# Fitting a helical minibinder to a DUF3261 protein

How can a helix fit a protein surface that mixes oily, polar and charged groups? Nonpolar groups gain from being covered, while charged ones pay for leaving water unless they find a partner. This site, formed mostly by the strands of a DUF3261 domain-containing protein from Alloalcanivorax, presents all three kinds.

The target sequence, possibly one domain of the protein: MPHRPLFLIALLVSLSGCQLWAPPDEGSRLPAPPFGEYREIQRGLEMRVGDDIHAARARFSLTPDSTHIVITNERDELMVEMRYQQKRLQVRRTPRLPPAISADDLIADLQLALWPLERLRAGLTPGWTLAADDEGRILRFNGTTEAQVDYQSDEPSSQPLPVYNARHDYLLILSPADPGA

The starting minibinder, 71 residues long: MRPELREALEIFLEALRKVDPEFAQEVYEVFERTKDPLALFELVVNNKKVPPGAFQPLVQFLRELRAENRQ

Backbone model:
Amino acid sequence: MPHRPLFLIALLVSLSGCQLWAPPDEGSRLPAPPFGEYREIQRGLEMRVGDDIHAARARFSLTPDSTHIVITNERDELMVEMRYQQKRLQVRRTPRLPPAISADDLIADLQLALWPLERLRAGLTPGWTLAADDEGRILRFNGTTEAQVDYQSDEPSSQPLPVYNARHDYLLILSPADPGA
Amino acid sequence: MRPELREALEIFLEALRKVDPEFAQEVYEVFERTKDPLALFELVVNNKKVPPGAFQPLVQFLRELRAENRQ
Repeated sequence: MPHRPLFLIALLVSLSGCQLWAPPDEGSRLPAPPFGEYREIQRGLEMRVGDDIHAARARFSLTPDSTHIVITNERDELMVEMRYQQKRLQVRRTPRLPPAISADDLIADLQLALWPLERLRAGLTPGWTLAADDEGRILRFNGTTEAQVDYQSDEPSSQPLPVYNARHDYLLILSPADPGA
Repeated sequence: MRPELREALEIFLEALRKVDPEFAQEVYEVFERTKDPLALFELVVNNKKVPPGAFQPLVQFLRELRAENRQ
């Protein structure tokens, strides 16, 4: 029977594949710790992915121990619900959320825009760095930009607030906070 | 104009030219006339044809422009 070098190659590829099939690596992005107080926030949210634009509304229900975010479309239909507590993220995703938008990144992107800097820094793990000033925030992993926020003025709640996710190439735009709300 | 601003402007305008060269020219003209970071941001964000990836060079350009205006 002729021996085939393909068997040895196939075996080596299988073993290499198993080793490369490790759990998601150190590049995984974690949500920030809870906001640290009770807060209700509601903002308009626009999600831009490729040529597509999805208008939505985000509602944050914050406690000292948890972050709860519900995102609905213009018809009040659920796109995604995210809850982070006890260092665990629970996600209820529907087909209305664009597939290119990662729920794991999405909660962290919104926190990058809205959380106090000290809460964001407390959540960083090895390899992650956060550069921040009054003009914005840049999140990096091993020097590579993963997400960034630009504050258009010293009153960020008065202007559209862009959050660019470089990892998945999408843009979030939080509407200005409603004055007098 | 500082070299950092010129470089950031050219990178951003090139990103715009790839999708809408007439809009890139409009942005350049508003930049020259006003030097106003907020007006430029609003002009760009209100154009729904601008792809998400163009916001990275936009942000860098606006940071350099704000720095120039503080000089």

All the structures here are computed models, and the binding outcomes are predictions drawn from them, not measurements.

The binder meets the target mainly through helices 3 and 4. Each design is made from the best one so far, called the parent, and compared with it. Substitutions are always in the binder.

## 1. F41L, N47F and R66M

Would you agree that F41L, N47F and R66M together make a better binder? The prediction disagrees: binding is far worse.

In the parent, F41 on helix 3 rests against target Q152, P160 and P162, loop residue N47 grazes target R48, and R66 on helix 4 forms salt bridges with target E135 and D150. The variant has no reliable pose, so we cannot single out a cause.

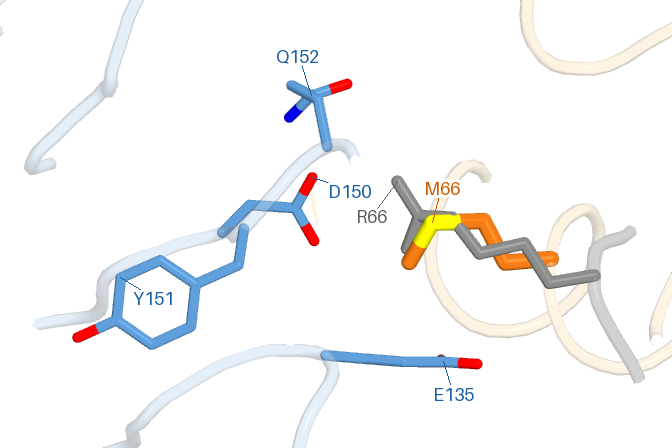
R66M overlaid on the parent's pose, with the old side chain gray, the new one orange, and target E135, D150, Y151 and Q152 blue. These views use one predicted model apiece and draw its polar contacts as dashes; the text counts only contacts that most of the models share.

## 2. N47W

If we make N47W alone, do we lose affinity? Yes, predicted affinity falls sharply.

The tryptophan gains a backbone hydrogen bond to target R48, and binder R66 gains a hydrogen bond to target Q152. However, binder P52 loses contact with target R48 and L171, suggesting that the bulkier loop unseats the start of helix 4.

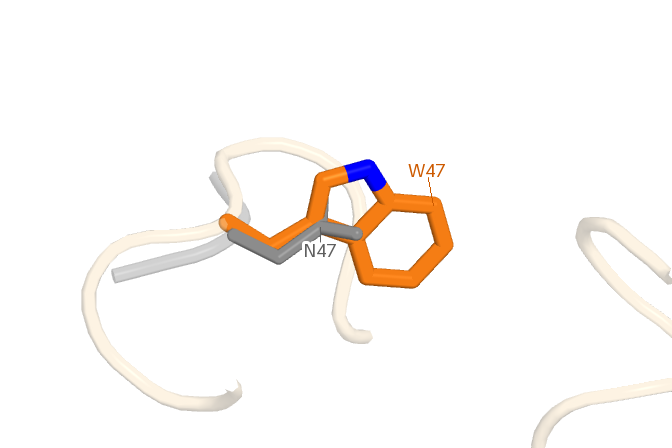
A close-up of N47W, with no target residue near enough to be drawn.

## 3. L38H

Does L38H favor or disfavor binding? It favors binding in the model, and this design becomes the parent.

On helix 3, leucine lies against target Q152. Histidine instead touches target Q159 and hydrogen-bonds to it, while binder R66 picks up contact with Q152. A polar side chain may suit these loop glutamines better than a hydrocarbon does.

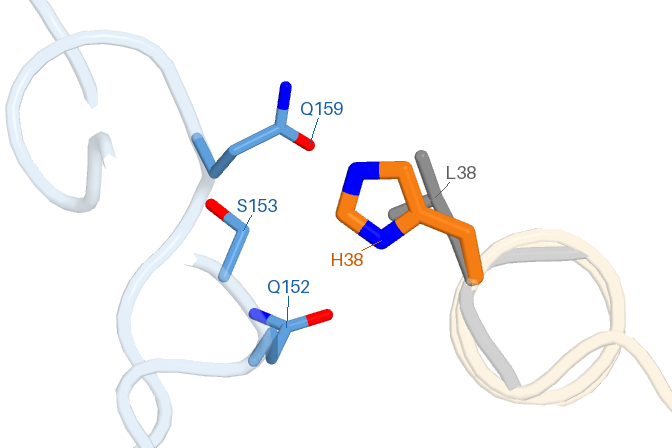
L38H beside target Q152, S153 and Q159.

## 4. K48E, P52F and R66F

Is a design with K48E, P52F and R66F a better binder than the parent? No, it is predicted to bind far worse.

The parent's loop residue K48 touches target I53, its P52 nestles among target R48, Y164, Y170 and L171, and its R66 pairs with two target acids. Crowding and lost salt bridges are plausible costs, but the variant cannot be placed with confidence.

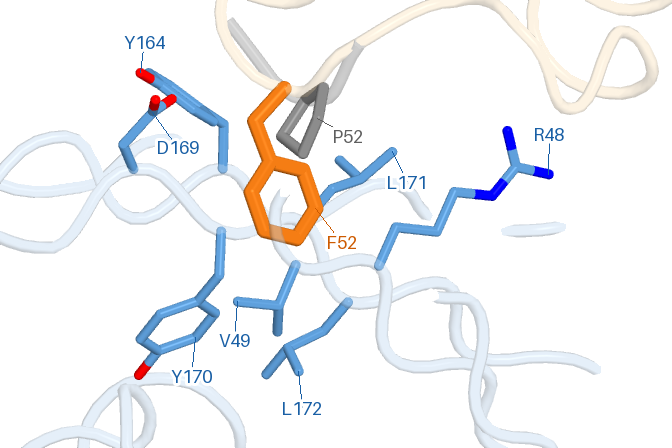
P52F laid onto the parent's pose, among target residues including R48, Y164, Y170 and L171.

## 5. R63K

Does the conservative substitution R63K cost affinity? Yes, the computed loss is large.

At this helix 4 position, both arginine and lysine form a salt bridge with target D133. Arginine offers more hydrogen-bond donors, but the contacts do not explain the drop.

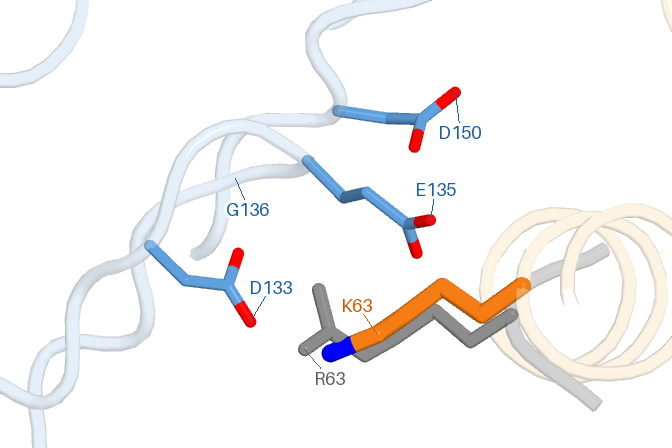
R63K near target D133, E135, G136 and D150.

## 6. H38Q, V45L and F55W

Do H38Q, V45L and F55W together help or hinder binding? They are predicted to help, and all three pass into the new parent.

Q38 gives up the hydrogen bond to target Q159. L45 on helix 3 keeps valine's backbone hydrogen bond to target R48 and its contact with I173, and also reaches P160. W55 on helix 4 extends from target L171 to P162 and Y164. Broader nonpolar coverage probably outweighs the lost bond, though no one substitution can take the credit.

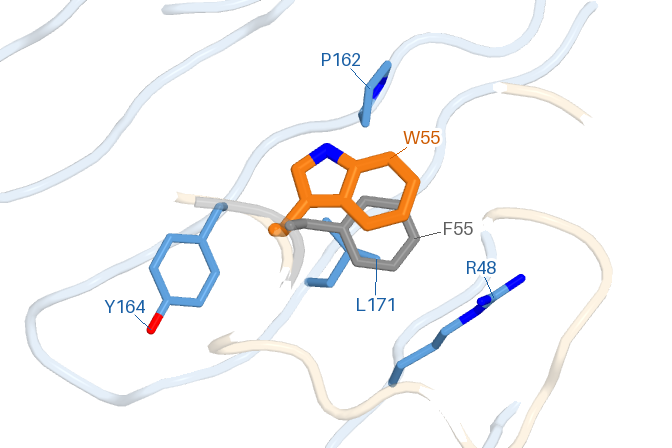
F55W with target R48, P162, Y164 and L171.

## 7. Q38N, F41S and V59S

Would you expect Q38N, F41S and V59S to improve on the parent? The model says they weaken binding.

Each new residue makes hydrogen bonds: N38 and S41 with target Q152, and S59, on helix 4, with target Q148 and D150. Yet the ring covering target P160 and P162 is gone, binder P52 leaves target L171, and binder R66 loses its bridge to target D150. Hydrogen bonds that water could also supply seem poor compensation.

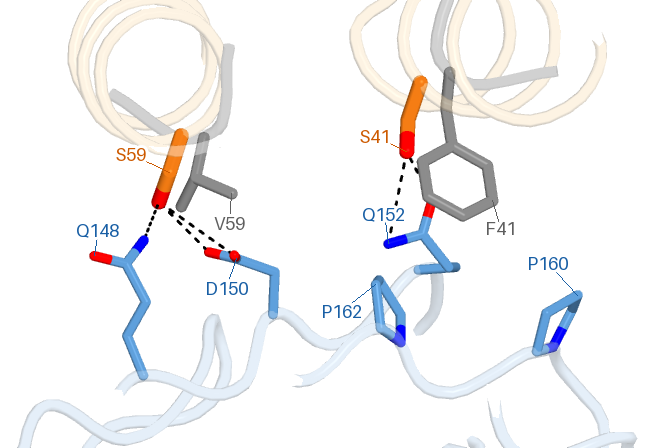
F41S and V59S facing target Q148, D150, Q152, P160 and P162.

## 8. Q38Y, P52T and W55M

If we combine Q38Y, P52T and W55M, does affinity suffer? Yes, it is expected to fall steeply.

The parent's Q38 hardly meets the target, but its P52 and W55 both lean on target Y164 and L171. Replacing both rings may undo that fit, although there is no trustworthy pose to show it.

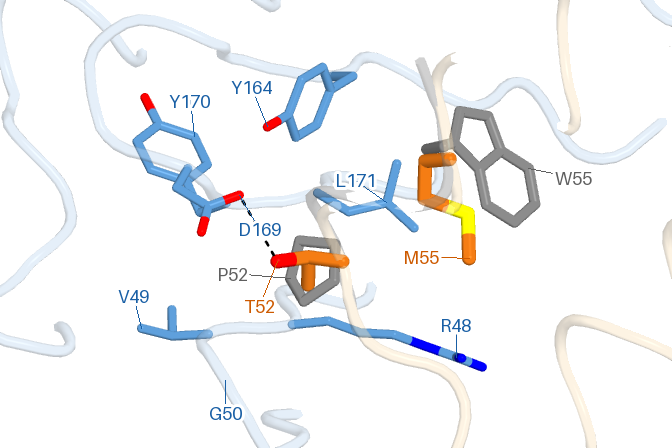
P52T and W55M superimposed on the parent's pose, near target R48, Y164, Y170 and L171.

## 9. Q56R

Does Q56R work for or against binding? It does neither in the prediction, so the parent stays.

On helix 4, arginine retains glutamine's contact with target Y164 and adds packing and a hydrogen bond with target T145. The cost of ordering a long, flexible side chain may cancel that gain.

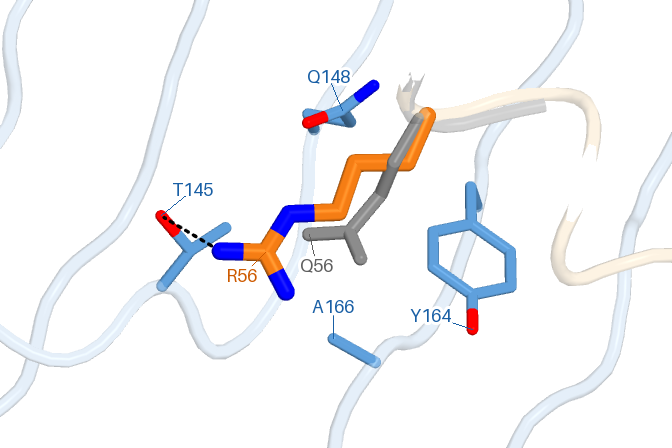
Q56R alongside target T145, Q148, Y164 and A166.

## 10. W55T

Is the W55T design the better binder? No, its modeled binding is much worse.

Tryptophan spans target P162, Y164 and L171, whereas the threonine design finds no convincing pose. This lone substitution shows that the position matters, probably because a short, partly polar side chain cannot cover that nonpolar patch.

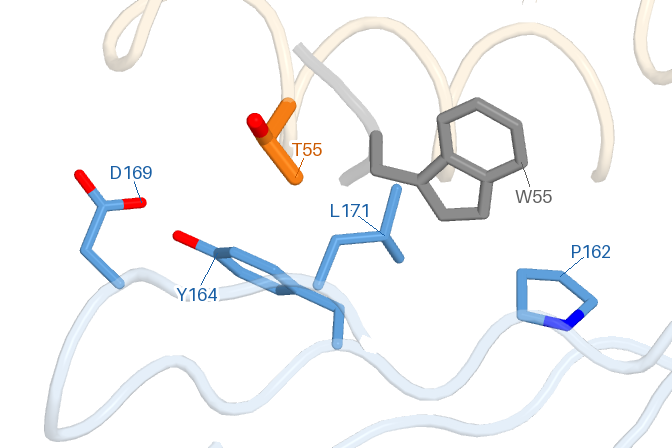
W55T with target P162, Y164, D169 and L171.

## 11. F41Y, L45Y and R70Q

Do we give up affinity with F41Y, L45Y and R70Q? Yes, a great deal of it, by prediction.

Y41 keeps target Q152 but loses P160 and P162. Y45 holds its backbone bond and its contact with target I173, but trades target P160 for R48. On helix 4, Q70 drops arginine's salt bridge to target E135. Uncovering the prolines, losing the charge pair, or both could be responsible.

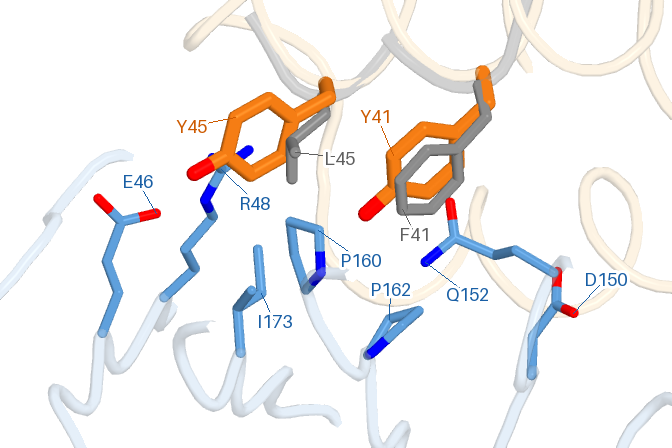
L45Y and F41Y near target R48, Q152, P160, P162 and I173.

## 12. V59F

Is V59F favorable or unfavorable for binding? It is computed to be favorable, and the design becomes the parent.

Valine touches only target D150, while phenylalanine also reaches Q148, P162 and Y164. The ring appears to fill spare room one helical turn from binder W55, extending the packed surface.

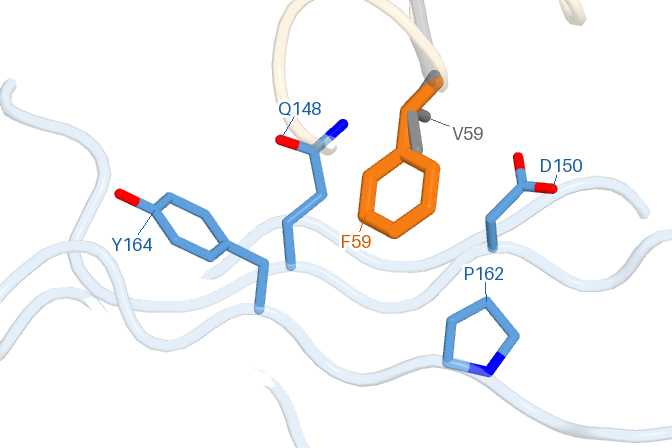
V59F with target Q148, D150, P162 and Y164.

## 13. Q56R

With F59 in place, does Q56R make a better binder? No, the two are predicted to be about equal, and Q56 stays.

Arginine again adds target T145 to the existing Y164 contact, now without a hydrogen bond. In both settings, reaching T145 seems to be worth little.

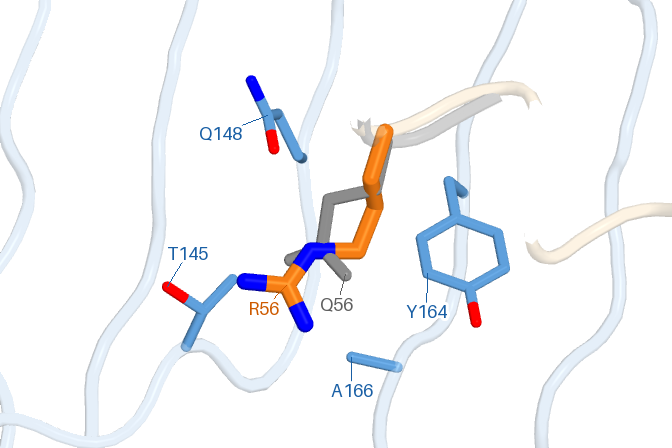
Q56R near target T145, Q148, Y164 and A166.

## 14. F41S, R63Y and R66N

If we make F41S, R63Y and R66N, is affinity lost? Yes, modeled affinity drops heavily.

S41 retains only target Q152. Y63 touches target I138 and N66 touches target E135, but the arginines' salt bridges to D133, E135 and D150 vanish. Binder P52 also slips off target Y164 and L171, although binder Q38 and W55 gain some contact. Packing and charge change together, so their effects cannot be separated.

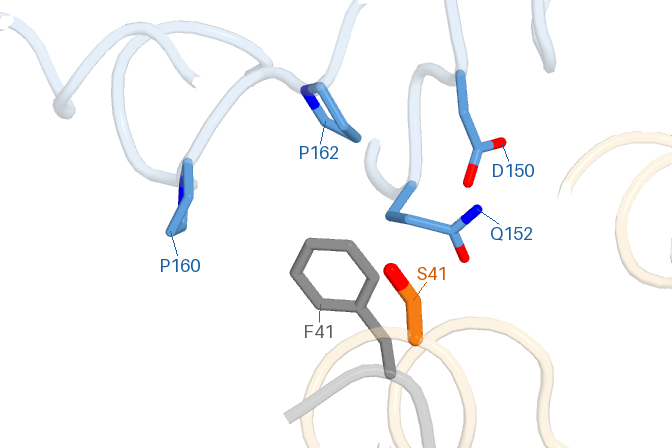
F41S opposite target D150, Q152, P160 and P162.

## 15. W55R

Does W55R strengthen or weaken binding? It is predicted to weaken it greatly.

In this parent, tryptophan covers target P162 and L171, and the arginine design has no dependable pose. Since small threonine and long arginine both fare badly, the position probably needs a broad nonpolar face.

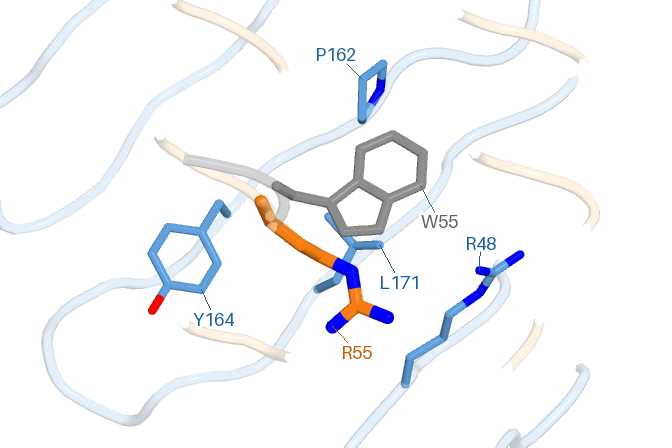
W55R placed on the parent's pose, with target R48, P162, Y164 and L171.

## 16. L45K

Would you agree that L45K beats the parent? The prediction puts them about level, and leucine is kept.

Lysine preserves the backbone hydrogen bond to target R48 and the contacts with P160 and I173. Its hydrocarbon stem presumably stands in for leucine while its charged tip stays in water.

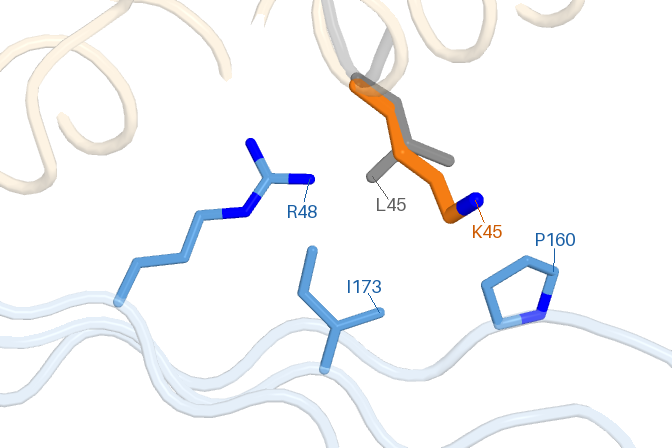
L45K beside target R48, P160 and I173.

## 17. P52K

Do we lose affinity with P52K? Yes, the expected loss is severe.

Lysine still touches target R48 and Y170, adds D169 and hydrogen-bonds to the backbone of target G50. It gives up proline's contacts with target Y164 and L171, which suggests that the compact ring fits here in a way a flexible chain cannot.

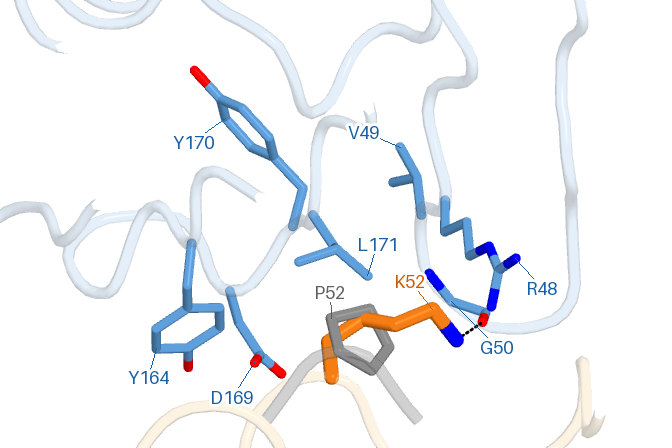
P52K among target R48, G50, Y164, D169, Y170 and L171.

## 18. G53W

Does G53W favor or disfavor binding? Neither, according to the model, so glycine remains.

Both residues, near the start of helix 4, make a backbone hydrogen bond to target D169, and tryptophan also rests against that aspartate. There appears to be room for bulk here but little reward for it.

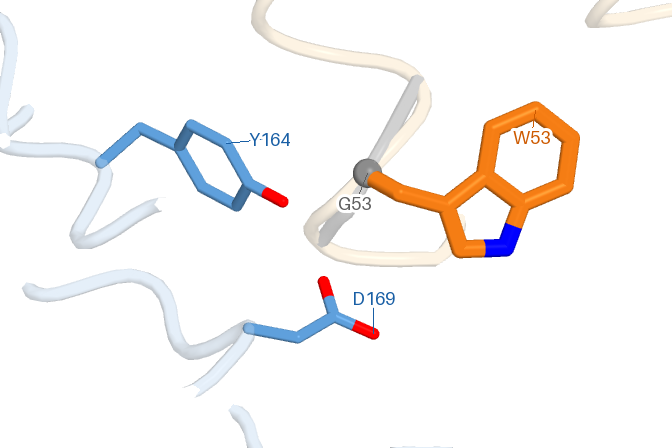
G53W with target Y164 and D169.

## What this target wants

The best design is number 12, which differs from the start by L38Q, V45L, F55W and V59F. It is predicted to bind far better than the starting design, and its interface is modeled with confidence.

Its sequence: MRPELREALEIFLEALRKVDPEFAQEVYEVFERTKDPQALFELVLNNKKVPPGAWQPLFQFLRELRAENRQ

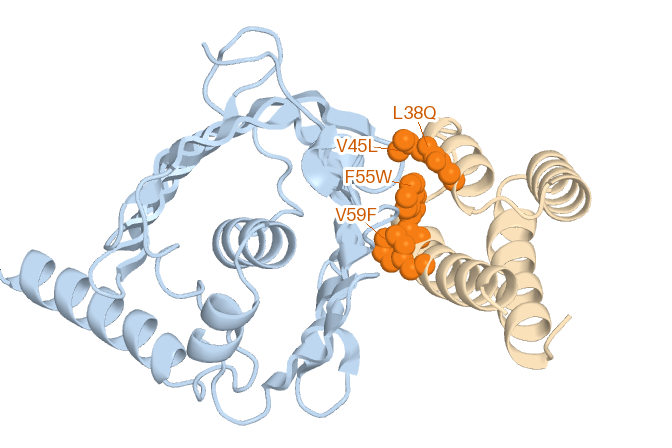
The whole final complex, with the target pale blue, the binder pale orange and the side chains that differ from the start as orange spheres.

The predictions favor a nonpolar center on helix 4: compact P52 against target R48, Y164, Y170 and L171, followed by large aromatics at 55 and 59 that together cover target P162, Y164 and L171. On helix 3, F41 and L45 extend the coverage to target P160 and I173. Binder arginines 63, 66 and 70 meet the target's acidic D133, E135 and D150, and at 63 even lysine falls well short. The case for F41, R66 and R70 is less certain, because they change only alongside other residues.

Other binder positions allow more freedom in the models. Position 38 accommodates polar histidine or glutamine, 45 accepts lysine, 53 tryptophan and 56 arginine. The predictions argue against small polar or charged residues at 55, lysine at 52 and tryptophan at 47, and more generally against trading the packed center for extra hydrogen bonds.